The starting design is an antibody Fv modelled against a 2Fe-2S ferredoxin-type domain-containing protein from Synechococcales.

Target: MTISKIEIQWPNGTRSHTEPGIDWLQVARDAGIIIPTGCLQGSCGACEIEVNGEVVRACIAIVPRTKSCQLKVEFADDPFW

Starting design: VH: QVQLVQSGAEVKKPGSSVKVSCKASGGSIRRYVISWVRQAPGQGLEWMGWIISVLGIVNYAQKFQGRVIITADESSNTAYMELNSLKSEDTAVYYCAKSSRLEYTEFSIEMDLDFDIWGQGTMVTVSS VL: DIVLTQTPLSLPVSLGDQASISCRSSQSLLLYDGNNALHWYLQKPGQSPKLLIYKASNRDSGVPDRFSGSGSGTDFTLKISRVEAEDLGVYFCSQSFYASSITFGAGTKLELK

A model of the two together, with the target as the first chain:
């Protein structure tokens, strides 16, 4: 059986493997990764992560199929005033 | 207007397979997440899986993993659901349905999985 | 899997009554984008399900304004302000919090007394 697994490199340096099409929230949860949120009280749309440099809204997105089978996840910068 | 038209009713013996088709009109299946949902007589709804044909991505409910195969043929604008090793408890109406939203880029795939258009349903009866 | 519990399972009404149907989720359906991944369908006898309400409170196109959805997190309600004959059937809630695990409530049958 030939199954293309995606390798995910998380910001803490750990790696995990998944099928394309699985929820980002599920893959993060299975890997013990807490996705930062900006939606604490009355704020929304802050479930953003960077995947190979592209901003992705993790709460409504799934893991893509890629040619390299490798995705690097980074958390967006938290600007201070 | 998008419509989903399914293949006709089938009567099957236990241990056999069934393949139900779902042909879209008024829109291209490339633009949709196509889900399959079944309903046993007098029972509720049970999600089986979905396909995003343009991206080559399928997802199956854990209960059906290993028995269900969901495919699509973009040239005929048709999705298919095949259920293998049929049992009497697989007697149900099988529906296809499309998502309300699919948007994607190279690394971002977003979807809303409220099902706004449903096929008419296909009755599959499994009896010995 | 996320379990959806609908109450009541059967709701007898007279035409013109207000009806209220509850859907409770075993975990929060509130996404960090502020939307709840909870949807309502009506299945009339012999028909396919039809989308009524998406994301807890948004009516689908063509759905009469006597239908309204409310709630957030784990508790959701569908209300019909004045039941008409064409509203009879089975109402299902559905959740799509994870795209990989979609589930439905058991249904609420709205029927005449």
């Amino acid at each position: 059986m030939t199954i293309s697994k995606i390798e995910i490199q998380w910001p803490n340096g750990t790696r995990s493997h998944t099928e394309p099409g699985i929820d980002w929230l599920q893959v993060a949860r299975d890997a013990g990764i807490i996705i930062p949120t900006g939606c604490l009280q009355g704020s929304c749309g802050a479930c953003e992560i960077e995947v190979n440099g592209e901003v992705v809204r993790a709460c409504i997105a799934i893991v893509p199929r890629t040619k390299s089978c490798q995705l690097k996840v980074e958390f967006a910068d938290d600007p201070f005033w | 207007q998008v419509q989903l038209v399914q293949s006709g009713a089938e009567v099957k013996k236990p241990g056999s397979s069934v393949k139900v088709s779902c042909k879209a009109s008024g829109g291209s299946i490339r633009r949709y997440v196509i889900s399959w949902v079944r309903q046993a007589p007098g029972q509720g709804l049970e999600w089986m899986g979905w396909i995003i044909s343009v991206l080559g991505i399928v997802n199956y409910a854990q209960k059906f993993q290993g028995r269900v195969i969901i495919t699509a043929d973009e040239s005929s604008n048709t999705a298919y659901m095949e259920l293998n090793s049929l049992k009497s408890e697989d007697t149900a109406v099988y529906y296809c349905a499309k998502s309300s939203r699919l948007e994607y880029t190279e690394f971002s795939i977003e979807m809303d999985l409220d099902f706004d258009i449903w096929g008419q349903g296909t009755m599959v009866t499994v009896s010995s | 899997d996320i379990v959806l519990t609908q109450t009541p399972l059967s709701l007898p009404v007279s035409l013109g009554d207000q009806a209220s149907i509850s859907c409770r989720s075993s975990q929060s359906l509130l996404l960090y984008d502020g939307n709840n991944a909870l949807h309502w369908y009506l299945q009339k006898p012999g028909q396919s399900p039809k989308l009524l309400i998406y994301k807890a409170s948004n009516r689908d196109s063509g759905v009469p304004d006597r239908f309204s959805g409310s709630g957030s997190g784990t508790d959701f309600t569908l209300k019909i302000s004045r039941v008409e004959a064409e509203d009879l059937g089975v109402y299902f809630c559905s959740q799509s919090f994870y795209a990989s695990s979609i589930t439905f409530g058991a249904g609420t049958k709205l029927e005449l007394k």

HC and LC mark the binder's heavy and light chains, and numbering is sequential along each chain. CDR-H3 lies across the target from V51 to L71, with CDR-H2 alongside at target G21 and R65. CDR-L3 meets target D23 and the helix carrying L25, Q26 and R29, while CDR-L1 reaches target T37 and C47. Every structure and every effect on binding here is a computational judgment of a modelled interface, not a measurement. Each design is compared with its parent, the best design so far.

What happens with I to T at position 57 of the HC, in CDR-H2?

Result: Predicted affinity is much lower, and the parent stays. The isoleucine only grazes target P20, G21, I62, V63 and R65, yet with threonine the binder cannot be placed reliably. A smaller, more polar side chain may suit this partly nonpolar patch poorly, though such light contacts hardly explain the size of the loss.

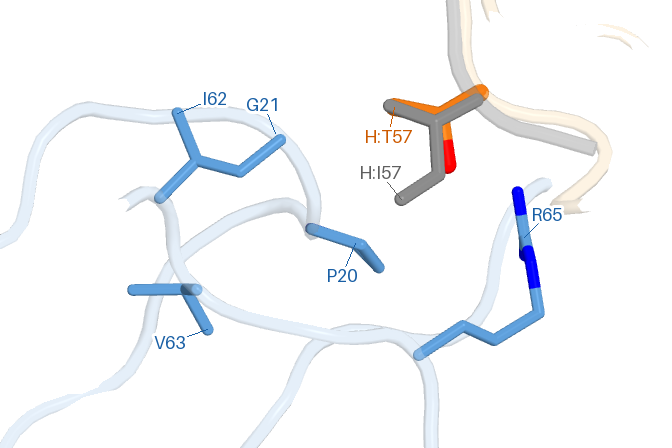
HC I to T at position 57, with the old side chain gray, the new one orange, and target P20, G21, I62, V63 and R65 blue. Each close-up shows one of several predicted models, with close polar atoms joined by dashes; only those that persist from model to model count as bonds in the text.

How does CDR-H3 respond to E to Q at position 106 together with F to Y at position 107 of the HC?

Result: The pair is predicted to diminish binding greatly and is dropped. In the parent, HC E106 brushes target E54 and P64, while HC F107 rests against target V51, N52, E54, T66 and L71 and makes a backbone hydrogen bond to E54. The variant has no dependable model. Either the lost charge or the added hydroxyl could be responsible.

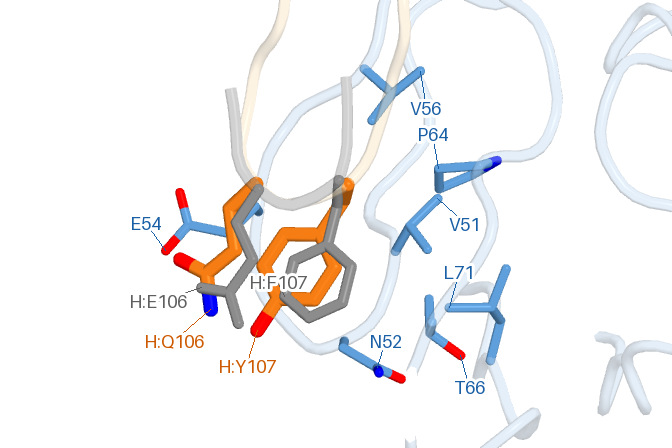
HC E to Q at position 106 and F to Y at position 107, with target residues including V51, E54, P64 and L71.

What follows from E to I at position 110 of the HC, also in CDR-H3?

Result: Predicted affinity is lower, so glutamate stays. Both side chains lie against target I60, but isoleucine cannot form the salt bridge with target R57. The backbone hydrogen bond from HC F107 to target E54 also goes. These losses seem to outweigh relief from the like-charge approach of HC R101 to target R57.

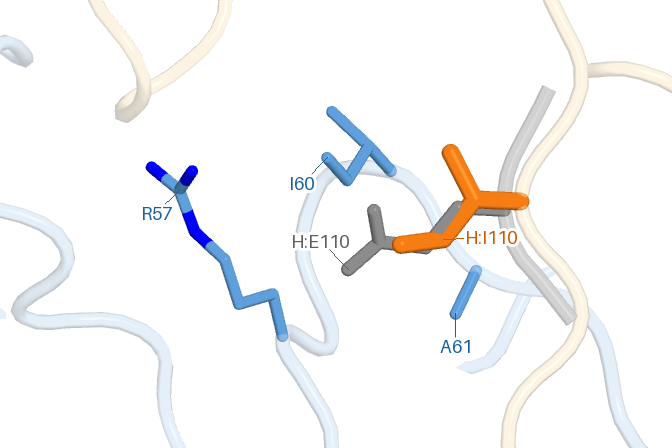
HC E to I at position 110, beside target R57, I60 and A61.

What does S to T at position 108 of the HC do in the same loop?

Result: It is predicted to diminish binding sharply and is discarded. Serine makes only glancing contact with target E54, V55 and V56, and the threonine design finds no convincing placement. Branching next to the backbone might disturb the loop, but the contacts do not settle the cause.

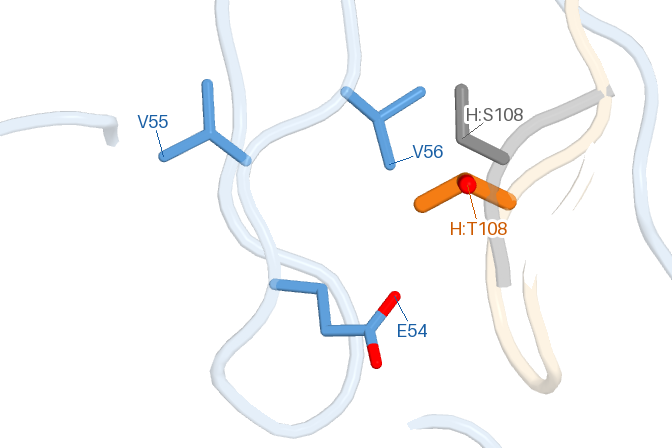
HC S to T at position 108, along target E54, V55 and V56.

One residue along, how does I to F at position 109 of the HC fare?

Result: Predicted affinity is far lower, and the parent is kept. HC I109 hydrogen-bonds backbone to backbone with target I62 and nestles against target I62 and P64. With phenylalanine the binding mode is uncertain. The rigid ring may be too bulky where the backbones run so close.

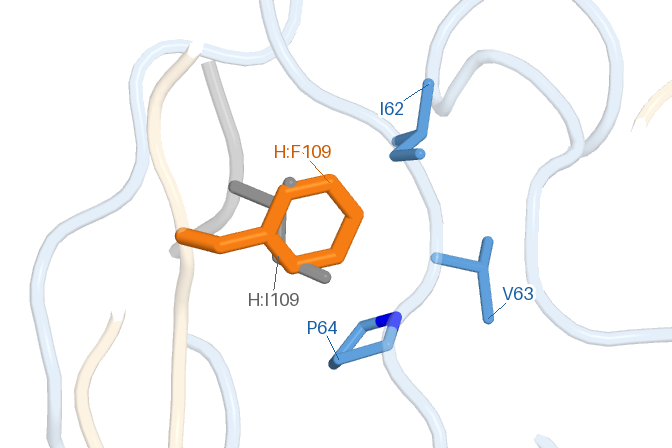
HC I to F at position 109, near target I62, V63 and P64.

And what of I to W at position 109 of the HC?

Result: This too is predicted to diminish binding greatly, so isoleucine remains. No trustworthy arrangement replaces its fit against target I62 and P64. Both aromatic substitutions keep the position hydrophobic, which suggests that size and shape matter here.

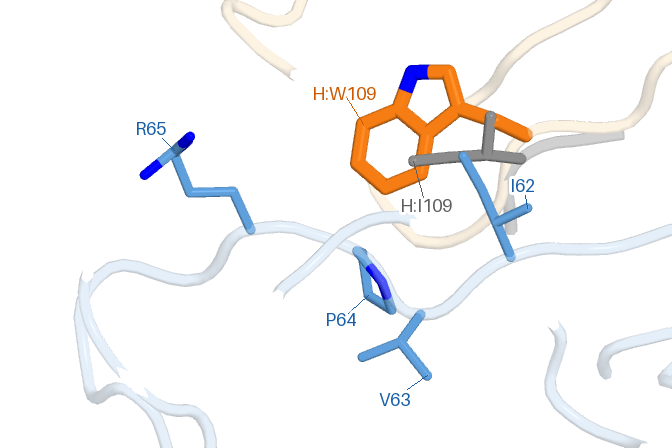
HC I to W at position 109, near target I62, V63, P64 and R65.

What is the effect of E to H at position 106 of the HC?

Result: The design has much lower predicted affinity and is set aside. It gives no reliable complex, a change that glutamate's faint contacts with target E54 and P64 do not explain. Since altering this position alone is so costly, the earlier paired loss cannot simply be blamed on tyrosine.

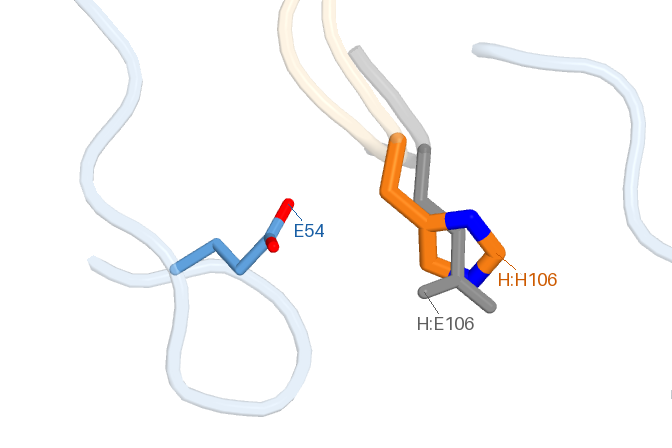
HC E to H at position 106, next to target E54.

Further along CDR-H3, what comes of M to L at position 111 of the HC?

Result: The substitution is predicted to boost binding, and this design becomes the parent. Both side chains sit against target I62, so no new contact explains the gain. Leucine is less flexible and may cover the same hydrophobic surface at a smaller cost in lost motion.

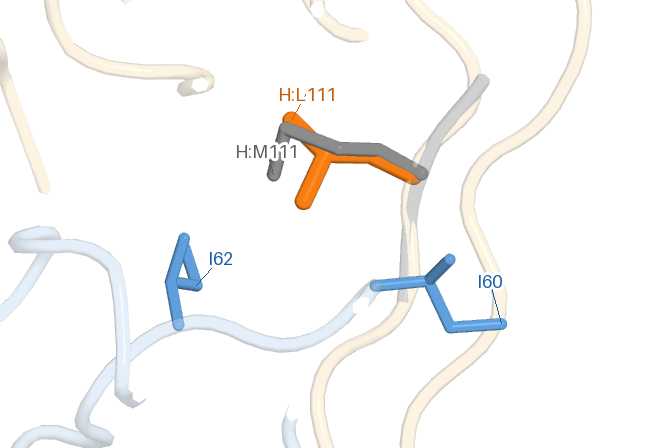
HC M to L at position 111, with target I60 and I62.

In CDR-L3, what happens with Y to K at position 98 of the LC?

Result: Predicted affinity is far lower, and tyrosine is retained. In the parent it leans on target D23 and Q26, whereas the lysine design cannot be positioned with confidence. Although lysine could in principle pair with the aspartate, a flexible charged chain probably replaces the broad ring poorly, and nearby target R29 may repel it.

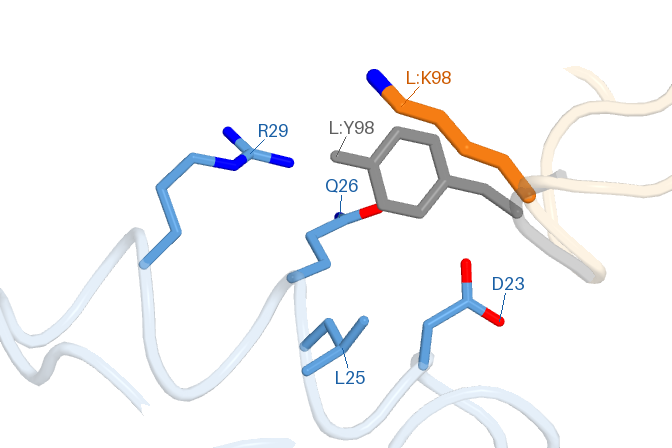
LC Y to K at position 98, facing target D23, L25, Q26 and R29.

How does E to Q at position 110 of the HC compare with the parent?

Result: It is predicted to diminish binding severely and is not kept. Glutamate pairs with target R57 and touches target I60, while its similarly sized neutral counterpart yields no credible placement. Both replacements here point to a role for the negative charge, though the contacts do not show why glutamine costs so much.

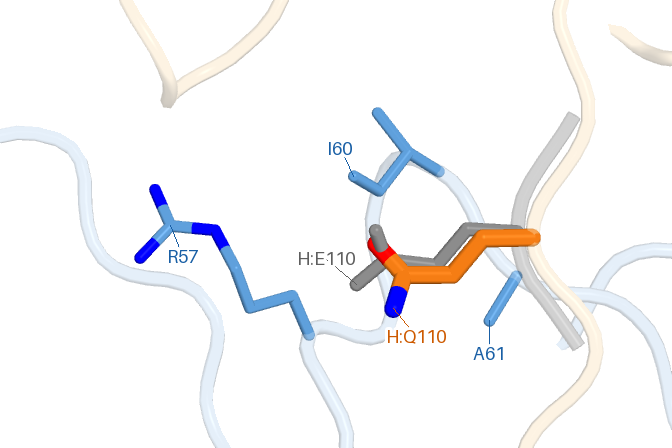
HC E to Q at position 110, beside target R57, I60 and A61.

What does F to L at position 107 of the HC bring?

Result: Predicted affinity is about unchanged, and the parent stands. Leucine still touches target E54 but gives up the backbone hydrogen bond and the contacts with target V51, N52, T66 and L71. HC I57 also loses its packing against target P20. Gains elsewhere may compensate: HC L111 forms a backbone hydrogen bond with target I60, and LC F97 and Y98 settle against target L25.

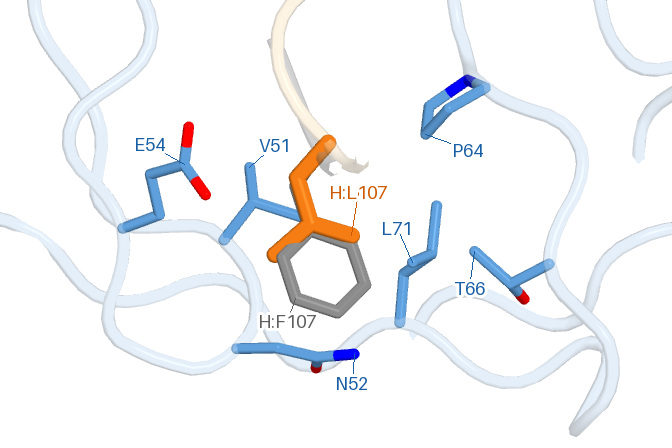
HC F to L at position 107, among target V51, N52, E54, P64, T66 and L71.

Back in CDR-L3, what follows from A to H at position 99 of the LC?

Result: Predicted affinity is higher, making this the new parent. Alanine offers only a backbone hydrogen bond to target D23. Histidine keeps it, adds a side-chain hydrogen bond to that aspartate, and presses against target D23, I60 and I62. Its polar ring appears to suit a spot where an acidic group borders hydrophobic surface.

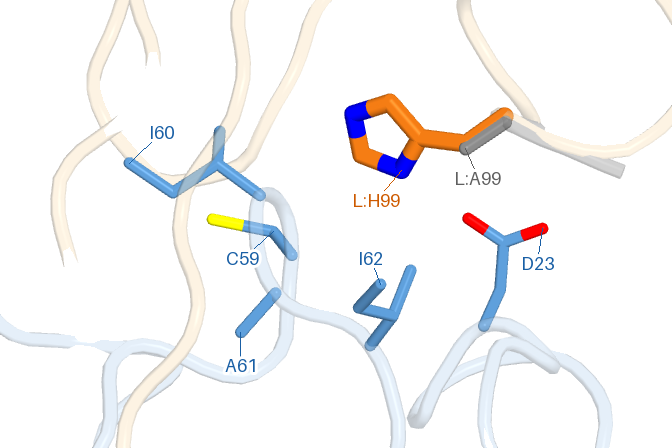
LC A to H at position 99, with target D23, C59, I60, A61 and I62.

How does F to T at position 107 of the HC fare?

Result: The change is predicted to diminish binding, so phenylalanine stays. Threonine touches target V51 and E54 and bonds to E54 through its side chain instead of its backbone, but no longer reaches target N52, T66 or L71. Given that leucine is tolerated, hydrophobic bulk may matter more than aromaticity.

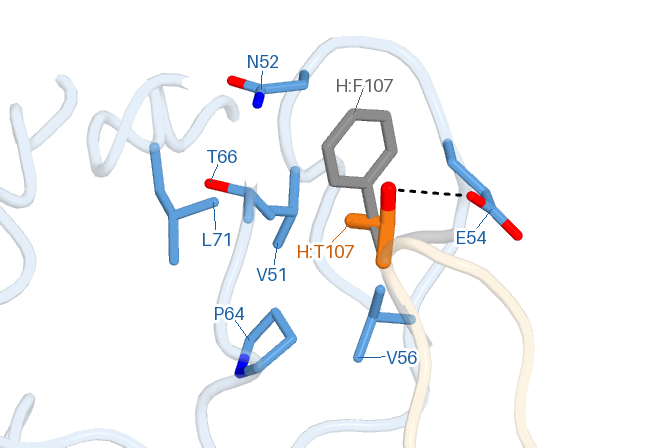
HC F to T at position 107, among target residues including V51, N52, E54, T66 and L71.

What happens when the HC takes both I to L at position 57 and S to R at position 108?

Result: Together they are predicted to boost binding, and both enter the parent. HC L57 extends isoleucine's contact with target P20 to G21 and R65, and HC R108 lies against target V56, which serine only skims. Meanwhile HC F107 loses target V51, and HC E110 trades its salt bridge with target R57 for packing and a hydrogen bond to that residue's backbone. Broader packing may explain the gain, but neither substitution can be credited separately.

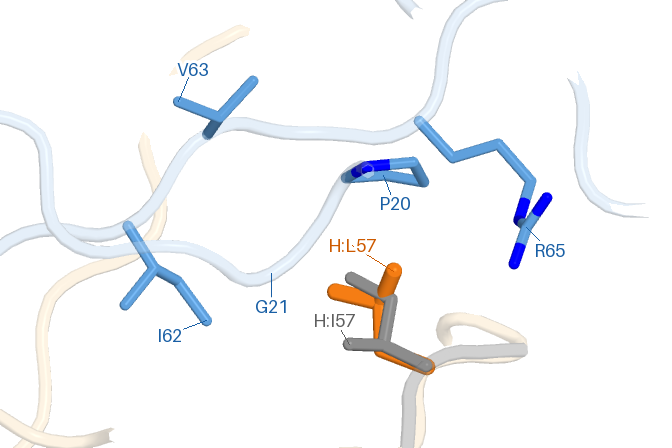
HC I to L at position 57, with target P20, G21, I62, V63 and R65.

What comes of pairing L to N at position 57 with L to G at position 111 of the HC?

Result: Predicted affinity is much lower, and neither substitution is kept. In the parent, HC L57 covers target P20, G21 and R65, while HC L111 touches target I62 and bonds backbone to backbone with target I60. The variant has no reliable placement. Lost hydrophobic packing or a loop loosened by glycine could contribute, and the two changes cannot be separated.

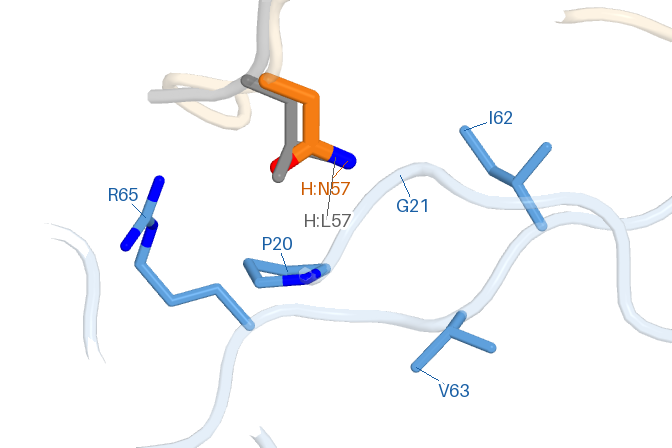
HC L to N at position 57, laid onto the parent's pose, near target P20, G21, I62, V63 and R65.

The best design overall carries I to L at position 57, S to R at position 108 and M to L at position 111 of the HC, plus A to H at position 99 of the LC. Its interface is modelled confidently, and its predicted affinity is far higher than the starting design's.

Final design: VH: QVQLVQSGAEVKKPGSSVKVSCKASGGSIRRYVISWVRQAPGQGLEWMGWIISVLGLVNYAQKFQGRVIITADESSNTAYMELNSLKSEDTAVYYCAKSSRLEYTEFRIELDLDFDIWGQGTMVTVSS VL: DIVLTQTPLSLPVSLGDQASISCRSSQSLLLYDGNNALHWYLQKPGQSPKLLIYKASNRDSGVPDRFSGSGSGTDFTLKISRVEAEDLGVYFCSQSFYHSSITFGAGTKLELK

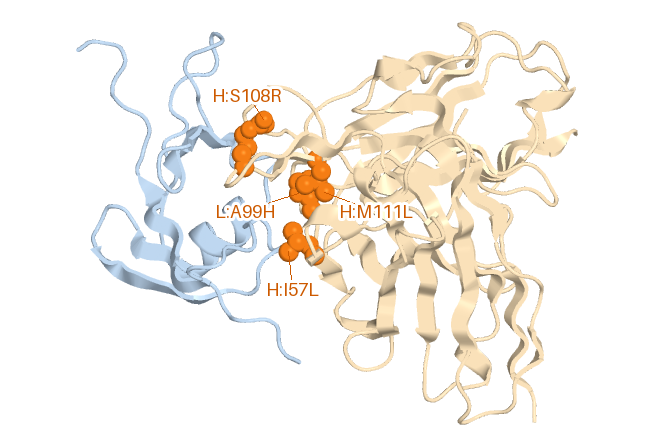
The whole final complex, with the target pale blue, the binder pale orange and the side chains that differ from the start as orange spheres.

Against this target, the predictions favor a CDR-H3 that pairs its backbone with target I60 and I62 while covering I62 with aliphatic side chains, as HC I109 and L111 do. They favor a sizeable hydrophobic residue at HC 107 and glutamate at HC 110 facing target R57, even though the salt bridge itself does not persist. Leucine at HC 57 and arginine at HC 108 are supported as a pair. Around target D23, the preferred side chains are tyrosine at LC 98 and, at LC 99, a histidine that both packs and hydrogen-bonds.

The predictions argue against aromatic rings at HC 109, removing the charge at HC 110, histidine at HC 106, lysine at LC 98, and threonine at HC 57, 107 or 108. They also counsel care at positions with little direct contact, where even an added methyl group can greatly lower predicted affinity.